User: The target is a DUF411 domain-containing protein from Hyphomicrobiales.

Target sequence: MRRREFLFSVAAAGSIGLIGPARAANEKMIVYKDPNCGCCRAWAEAMKAAGFSVSTEEAVDLAALKGRYAIPAEMHGCHTAIVADYYVEGHVPLDAVTRLLAERPDIAGLAVPGMPEGSLGMGDHPRASYDVFAVNGDGSSTVYQTVRPKS

Starting binder: QRTLRDAYRASRRRLRRARPRLSRRKYRYVLRQMRFLYRRAISGRVTYSPEFFERMMRHWINYHLQ

Computed backbone of the complex, before any changes:
């Protein structure tokens, strides 16, 4: 009796969206990208696979959008994502996005300038090396995280 | 053997040839990005093969020609 009631109650409660990747799926993300950008799509799909609720917006002037978010020109990648009032510019690795949302720092957003070889959405490269920048509201930046080959 | 400097110079020539088809604002924007990415690459902060760097810059220029 108690085991059946417990299992019935736990099964009913436990089957409703509380499982692992669902925590990331509670975060909505808008990805602004050019429709012809394959690496931008690959990045967006990686966010979907991690559990984000991703929508894409392709009917947008990306340069004007980046200007409205005051993303420094030096920080520009090929797509811009918005999540939890942060911008995530370019091929930012998943663990950096996860850290951003866990820490919720007082910054404007994260950026990976350009399209670094081996960055998320750009294929595998064991020797990939690049920086993830935290960009402040005044446009200044610091290194938030590094990606380096293991020695 | 090609160097990263060779790839950068080739990319600069490609951008110059594309200039009549870009607004002045777009031209300066692409040039600023190209210079920044090159400086980080030669400092060792970002790894690019010369071939990959040139492909990336060609893609970036063509993206802005659309």
């Amino acid at each position: 009796m108690r085991r059946r009631e417990f299992l019935f109650s736990v099964a009913a409660a436990g089957s409703i969206g509380l499982i692992g990747p669902a925590r990331a799926a509670n975060e909505k993300m808008i990805v602004y990208k050019d429709p012809n950008c394959g690496c931008c799509r690959a990045w967006a799909e990686a966010m979907k696979a991690a559990g984000f609720s991703v929508s894409t917006e392709e009917a947008v002037d990306l340069a004007a959008l980046k200007g409205r978010y005051a993303i420094p020109a030096e920080m520009h990648g090929c797509h811009t994502a918005i999540v939890a009032d942060y911008y995530v510019e370019g091929h930012v690795p998943l663990d950096a996005v996860t850290r951003l949302l866990a820490e919720r720092p007082d910054i404007a957003g994260l950026a990976v300038p350009g399209m670094p070889e081996g960055s998320l959405g750009m294929g595998d490269h064991p020797r990939a090396s690049y920086d993830v920048f935290a960009v402040n509201g005044d446009g200044s930046s610091t290194v938030y995280q590094t990606v380096r080959p293991k020695s | 053997q090609r160097t990263l400097r060779d790839a950068y110079r080739a990319s600069r020539r490609r951008l110059r040839r594309a200039r009549p088809r870009l607004s002045r604002r777009k031209y300066r924007y692409v040039l600023r990005q190209m210079r920044f990415l090159y400086r980080r690459a030669i400092s060792g902060r970002v790894t690019y093969s010369p071939e990959f760097f040139e492909r990336m810059m060609r893609h970036w220029i063509n993206y802005h020609l659309q």

Expert: The structures and binding outcomes here are all predictions, with no experimental measurements behind them.

User: For the first trial, is p.Phe52Ser with p.His64Tyr worth synthesizing for tighter binding?

Expert: Likely yes: predicted binding improves greatly, making this the incumbent, the design to beat. In binder helix 3, Phe52 lies against target Glu117 and Met122; serine gives up Met122 but hydrogen-bonds to Glu117. Binder His64 has no steady partner, and tyrosine only grazes target Ala63. A small hydroxyl plausibly suits the carboxylate, though neither swap is tested alone.

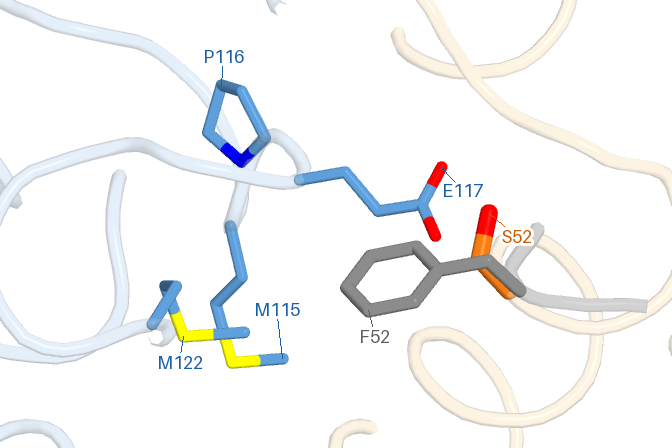
The p.Phe52Ser swap near target Glu117 and Met122, with the old side chain gray, the new one orange and target residues blue. Throughout, dashed lines are the polar contacts of just the one model drawn; the text follows the consensus of the predictions, so the two can differ.

User: Does p.Trp60Phe improve binding?

Expert: Yes, in the prediction, and it joins the incumbent. The smaller helix 3 ring keeps target Gly77, Cys78 and Gly114 while releasing Met115. Glycines expose their backbone, and phenylalanine may fit that surface more easily.

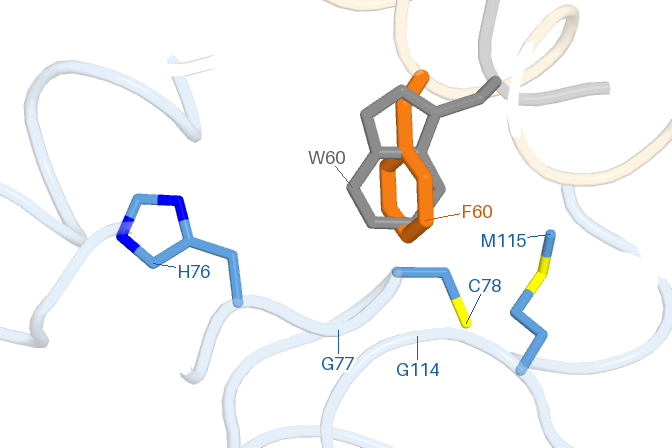
The p.Trp60Phe swap beside target Gly77, Cys78, Gly114 and Met115.

User: Would p.Arg40Lys disrupt binding?

Expert: Yes, predicted binding weakens, so arginine stays. From binder helix 2, Arg40 forms a salt bridge with target Asp131 and rests on Phe133; lysine holds neither. Arginine's reach and flat tip probably matter beyond its charge.

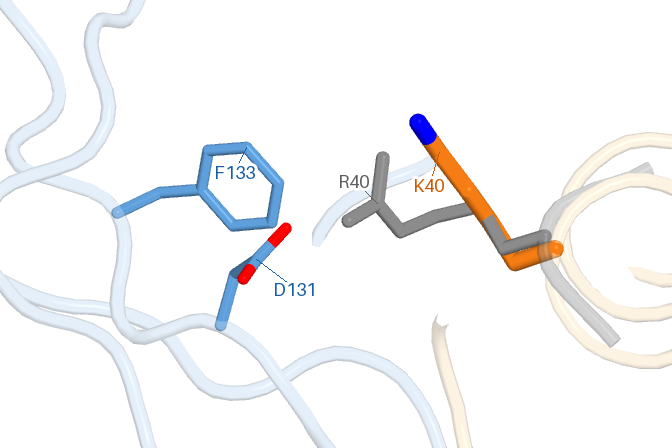
The p.Arg40Lys swap with target Asp131 and Phe133.

User: Assume p.Gln33Phe and p.Phe60Tyr are introduced. Is binding predicted to drop?

Expert: Yes, so both are dropped. In binder helix 2, residue 33 trades a hydrogen bond to target His76's backbone for packing on His76, Pro113 and Gly114. Binder Tyr60 hydrogen-bonds to His76 but leaves target Cys78 and Gly114. Either loss could be responsible.

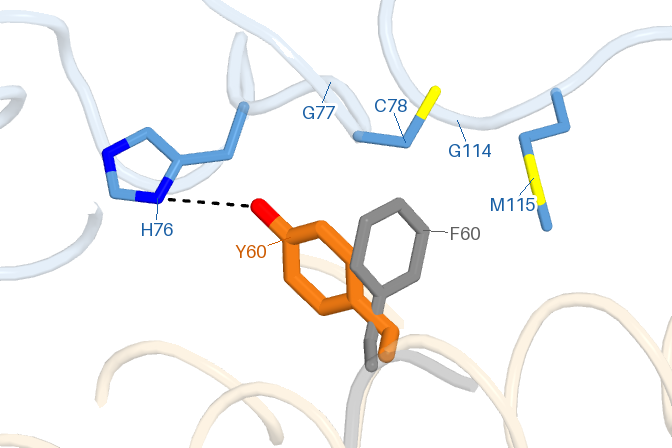
The p.Phe60Tyr swap near target His76, Gly77 and Cys78.

User: Is a variant with p.Phe36Trp, p.Tyr48Met and p.Tyr64Trp worth making?

Expert: No, predicted binding is far worse, and the incumbent stands. Its Phe36 packs against target Glu74 and Pro113, its Tyr48 against Met115 and Pro116, and its Tyr64 against Ala63, with both tyrosines also making hydrogen bonds. The variant cannot be placed reliably, so the cause remains unclear.

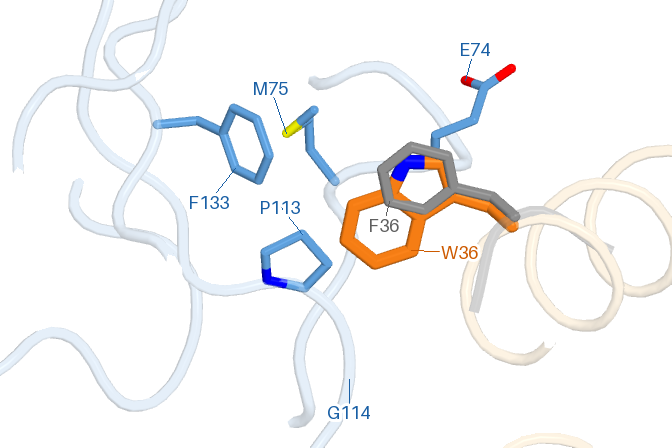
The p.Phe36Trp swap, overlaid on the earlier design's pose, near target Glu74 and Pro113.

User: Does p.Tyr63Met strengthen binding?

Expert: Yes, by prediction, and it carries forward. In binder helix 3, methionine keeps tyrosine's contact with target Leu62 and adds Cys78. A flexible nonpolar chain may settle between them better than a rigid ring.

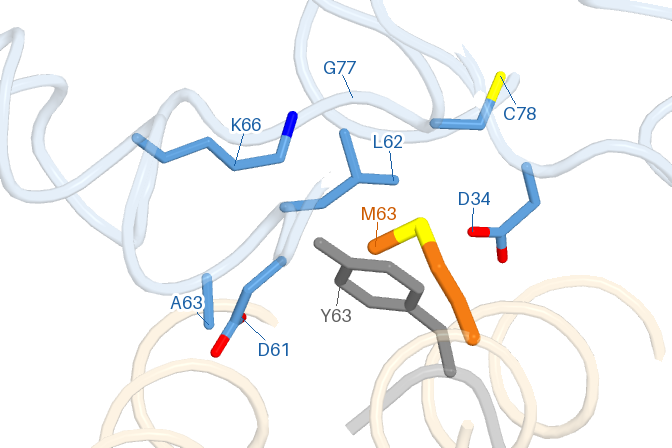
The p.Tyr63Met swap near target Leu62 and Cys78.

User: Would p.Gln33Ile disrupt binding?

Expert: Yes, severely in the model, so glutamine stays. Isoleucine touches target Ala73 but cannot make the hydrogen bond to His76's backbone, and binder Phe36 loses target Pro113. Together with the phenylalanine variant, this suggests the position needs a polar partner for that backbone.

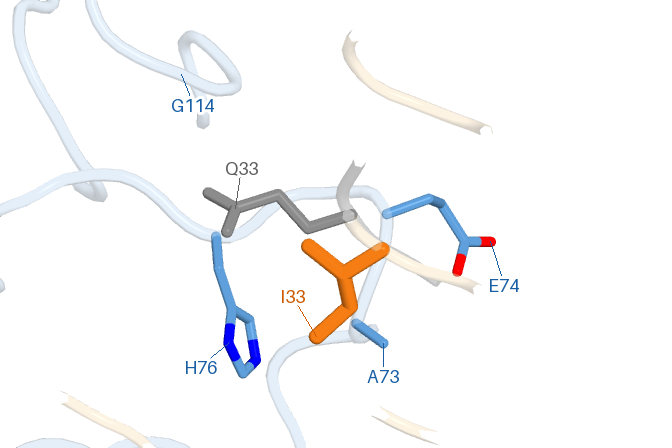
The p.Gln33Ile swap near target Ala73 and His76.

User: With p.Leu37Asn and p.Phe60Trp, is binding predicted to drop?

Expert: No, it is predicted to stay level, and the incumbent remains. In binder helix 2, Leu37 packs on target Pro113 and Gly114, which asparagine only brushes. Binder Trp60 gains target His76 and loses Cys78. Phenylalanine's earlier advantage may depend on context or be masked by the other swap.

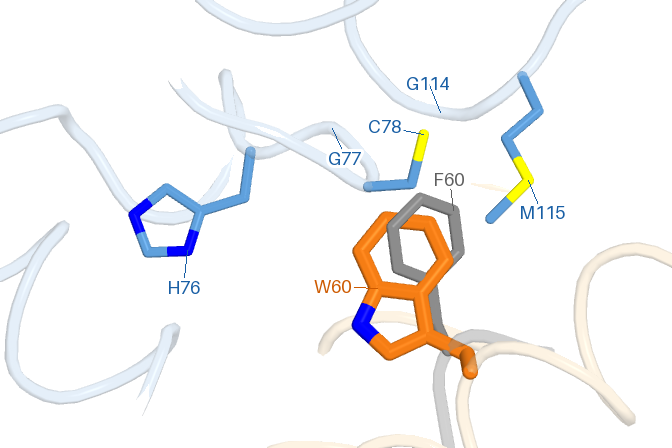
The p.Phe60Trp swap beside target His76, Gly77 and Cys78.

User: Are p.Arg32His, p.Val46Ile and p.Thr47Trp together worth synthesizing?

Expert: Probably not; predicted binding looks unchanged, so none is kept. Binder residue 32 exchanges its salt bridge to target Glu74 for a hydrogen bond. In the binder loop, Ile46 covers target Pro116 and Tyr130 as valine does. Binder Trp47 keeps the backbone pairing with target Ser129 and replaces threonine's other hydrogen bonds with packing on Glu117, His125 and Arg127. Gains and losses may cancel.

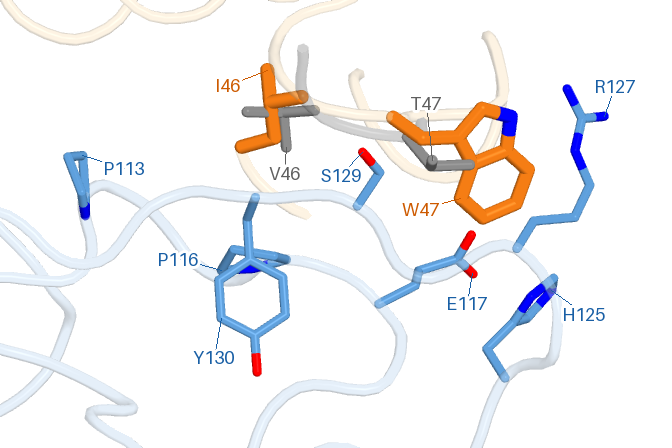
The p.Thr47Trp and p.Val46Ile swaps near target Pro116, His125, Arg127 and Tyr130.

User: Does p.Tyr48Arg improve binding?

Expert: No, it is predicted to worsen it, so tyrosine stays. Arginine preserves this loop position's hydrogen bond to the backbone of target Met115 but loses the packing on Met115 and Pro116. The ring's cover of those nonpolar residues seems important.

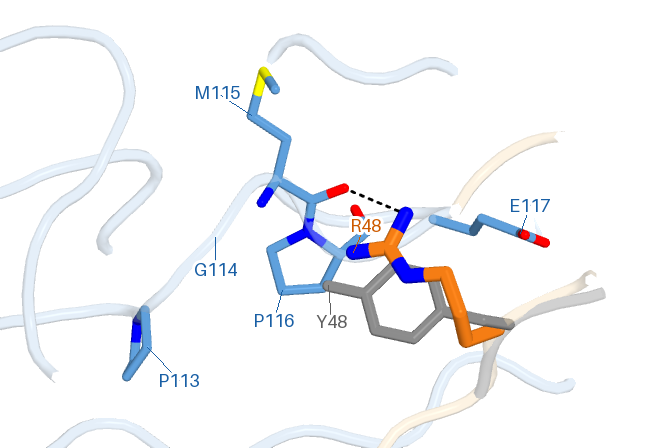
The p.Tyr48Arg swap beside target Met115 and Pro116.

User: Would p.Arg24Asp with p.Met63Tyr disrupt binding?

Expert: Yes, computed binding falls, and the incumbent holds. Binder residue 24 has no steady partner either way. Binder Tyr63 hydrogen-bonds to the backbone of target Leu62 and Ala63 but loses Cys78. That fits the earlier preference for methionine, though the charge reversal could contribute.

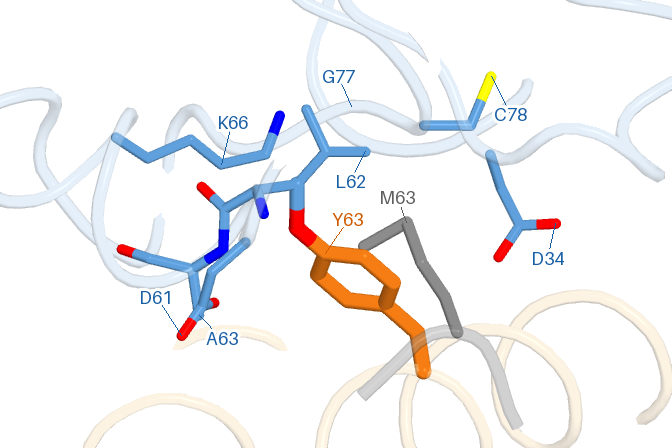
The p.Met63Tyr swap near target Leu62, Ala63 and Cys78.

User: Assume p.Leu37Asn, p.Thr47Tyr and p.His59Phe go in. Is binding predicted to drop?

Expert: No, it is predicted to rise, and all three enter the incumbent. Binder Asn37 again only skims target Pro113 and Gly114. Binder Tyr47 trades threonine's side-chain hydrogen bonds for packing on target Glu117, His125 and Arg127, keeping the Ser129 backbone pairing. In binder helix 3, Phe59 adds target Cys78 to histidine's Cys37 and Met115. A nonpolar ring plausibly suits that sulfur-rich patch, but the credit cannot be divided.

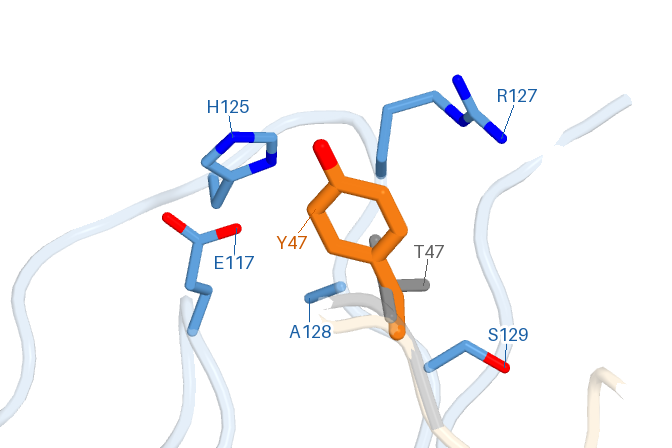
The p.Thr47Tyr swap near target Glu117, His125, Arg127 and Ser129.

User: Is p.Arg45Lys worth making?

Expert: Probably not; predicted binding is about the same, so arginine stays. Either side chain on the binder loop sits at the fringe of target Ser129, Tyr130, Asp131 and Arg148, apparently with little to lose.

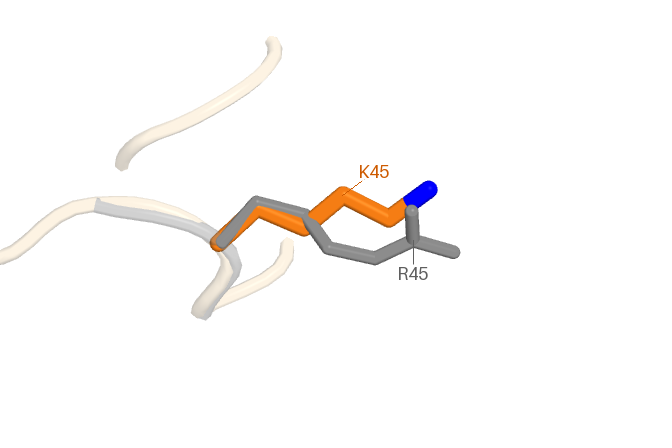
The p.Arg45Lys swap, with no target residue close enough to draw.

User: Does p.Arg25Met with p.Arg55Phe improve binding?

Expert: No, the prediction is roughly neutral, and neither is kept. Binder Met25 rests on target Ala63 as arginine does. Binder residue 55 goes from grazing target Glu117 to packing on Met115, without evident benefit.

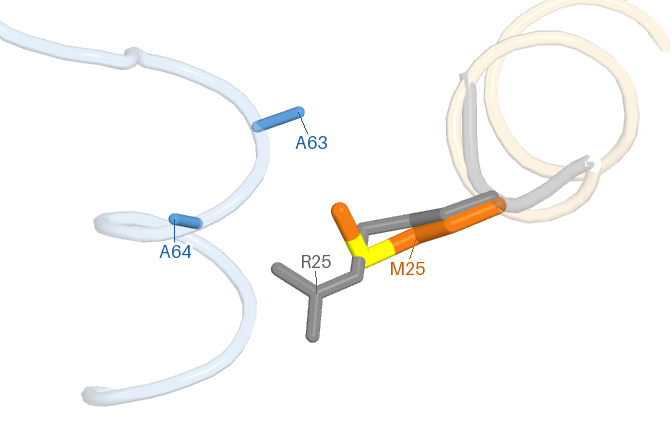
The p.Arg25Met swap near target Ala63 and Ala64.

User: Would p.Ser52Leu with p.Phe59Tyr disrupt binding?

Expert: Yes, modelled binding declines, so both are discarded. Binder Leu52 reaches target Met122 but loses the hydrogen bond to Glu117, resembling the original phenylalanine. Binder Tyr59 keeps the same partners while bringing a hydroxyl to a largely nonpolar patch. Either could be costly.

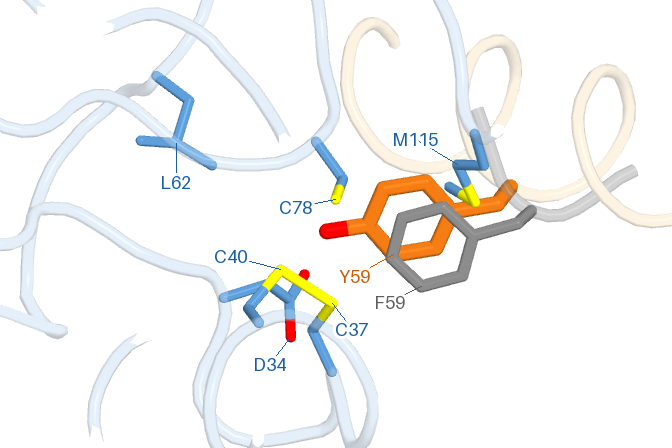
The p.Phe59Tyr swap among target Cys37, Cys78 and Met115.

User: Suppose p.Tyr47Thr, p.Tyr48Met and p.Phe60Leu are combined. Is binding predicted to drop?

Expert: Yes, steeply, and the incumbent stands. Binder Thr47 retains only the backbone pairing with target Ser129. Binder Met48 loses the packing and hydrogen bond at target Met115, and binder Leu60 scarcely reaches target Gly77 and Cys78. Removing these rings together probably strips away too much packing.

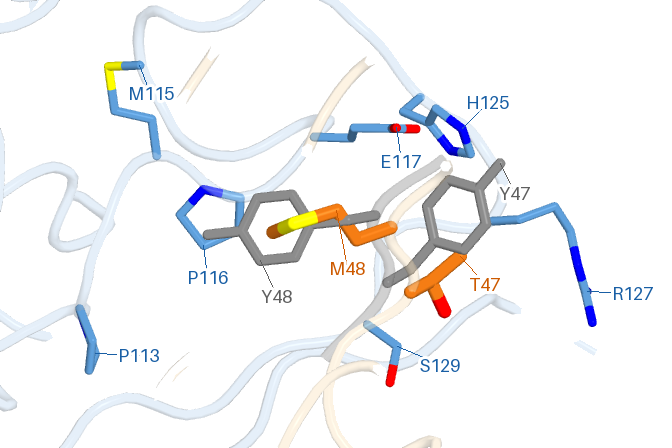
The p.Tyr47Thr and p.Tyr48Met swaps near target Met115, Pro116, His125 and Arg127.

User: Is p.Asn37Lys with p.Phe59Met worth synthesizing?

Expert: No, it is predicted to bind worse and is set aside. Binder Lys37 gains a hydrogen bond to target His76's backbone and packs on Gly114. Binder Met59 keeps target Cys37 and Met115 but loses Cys78, which may outweigh that gain.

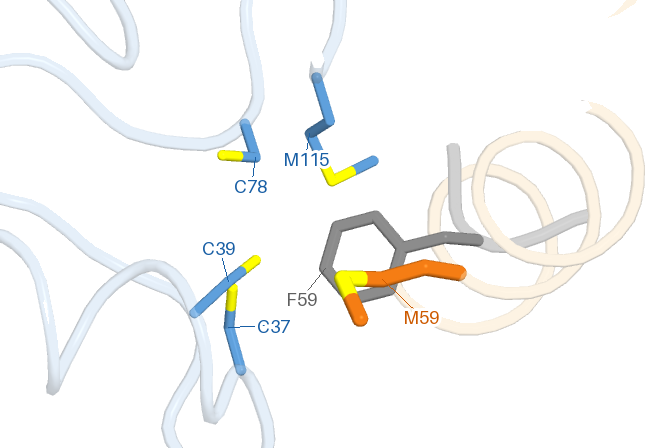
The p.Phe59Met swap near target Cys37, Cys78 and Met115.

User: Does p.Arg25Leu improve binding?

Expert: No, it is roughly neutral in the model, so arginine stays. Leucine loosens this helix 2 contact with target Ala63, suggesting the contact contributes little.

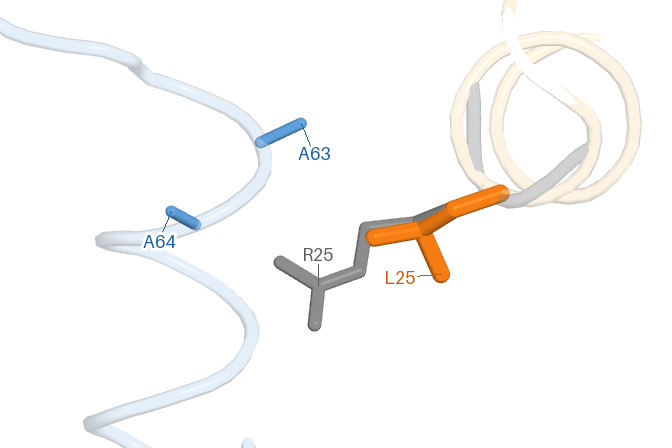
The p.Arg25Leu swap near target Ala63 and Ala64.

User: Would p.Arg25Met with p.Phe36Tyr disrupt binding?

Expert: No, predicted binding looks undisturbed, and the incumbent is unchanged. Binder Met25 keeps target Ala63, while binder Tyr36 covers target Glu74, Met75 and Pro113 just as phenylalanine does. The hydroxyl appears tolerated but finds no new partner.

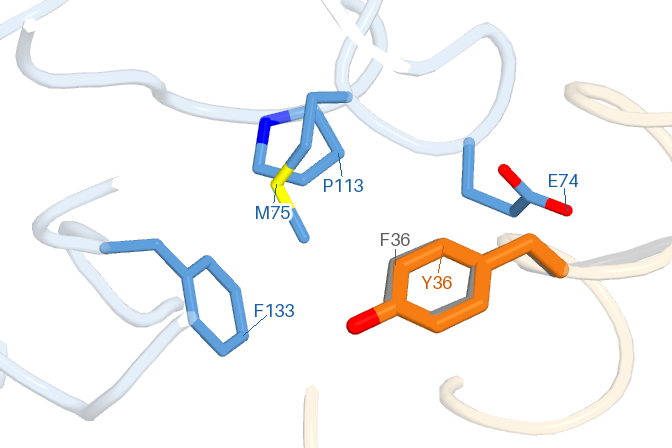
The p.Phe36Tyr swap beside target Glu74, Met75 and Pro113.

User: Which design is best overall, and what does this target want?

Expert: The best carries p.Leu37Asn, p.Thr47Tyr, p.Phe52Ser, p.His59Phe, p.Trp60Phe, p.Tyr63Met and p.His64Tyr. It is predicted to bind far better than the start, with a confidently modelled interface.

Final binder: QRTLRDAYRASRRRLRRARPRLSRRKYRYVLRQMRFNYRRAISGRVYYSPESFERMMRFFINMYLQ

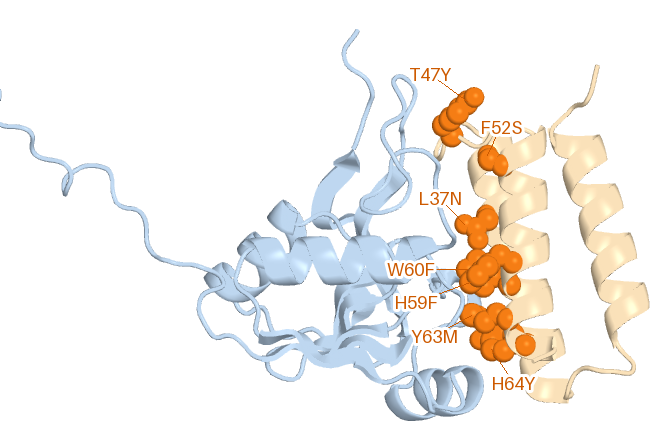
The final complex, with the target pale blue, the binder pale orange and side chains that differ from the start as orange spheres.

The predictions favor nonpolar packing from binder helix 3: Phe59 and Phe60 over target Cys37, Gly77, Cys78, Gly114 and Met115, with flexible Met63 beside target Leu62. They favor binder Tyr48 on target Met115 and Pro116, and a binder ring at 36 on target Pro113. The key polar links are binder Gln33 to target His76's backbone and binder Arg40 to target Asp131. Binder Ser52, Tyr47, Phe59 and Tyr64 also belong to improved designs, though each arrives alongside other swaps.

The clearest things to avoid in the binder are isoleucine at 33, lysine at 40, arginine at 48 and tyrosine at 63. Combined swaps also caution against large nonpolar residues at 52 and removing the interface rings. Binder positions 25 and 45 look tolerant, with little predicted gain from the swaps tried.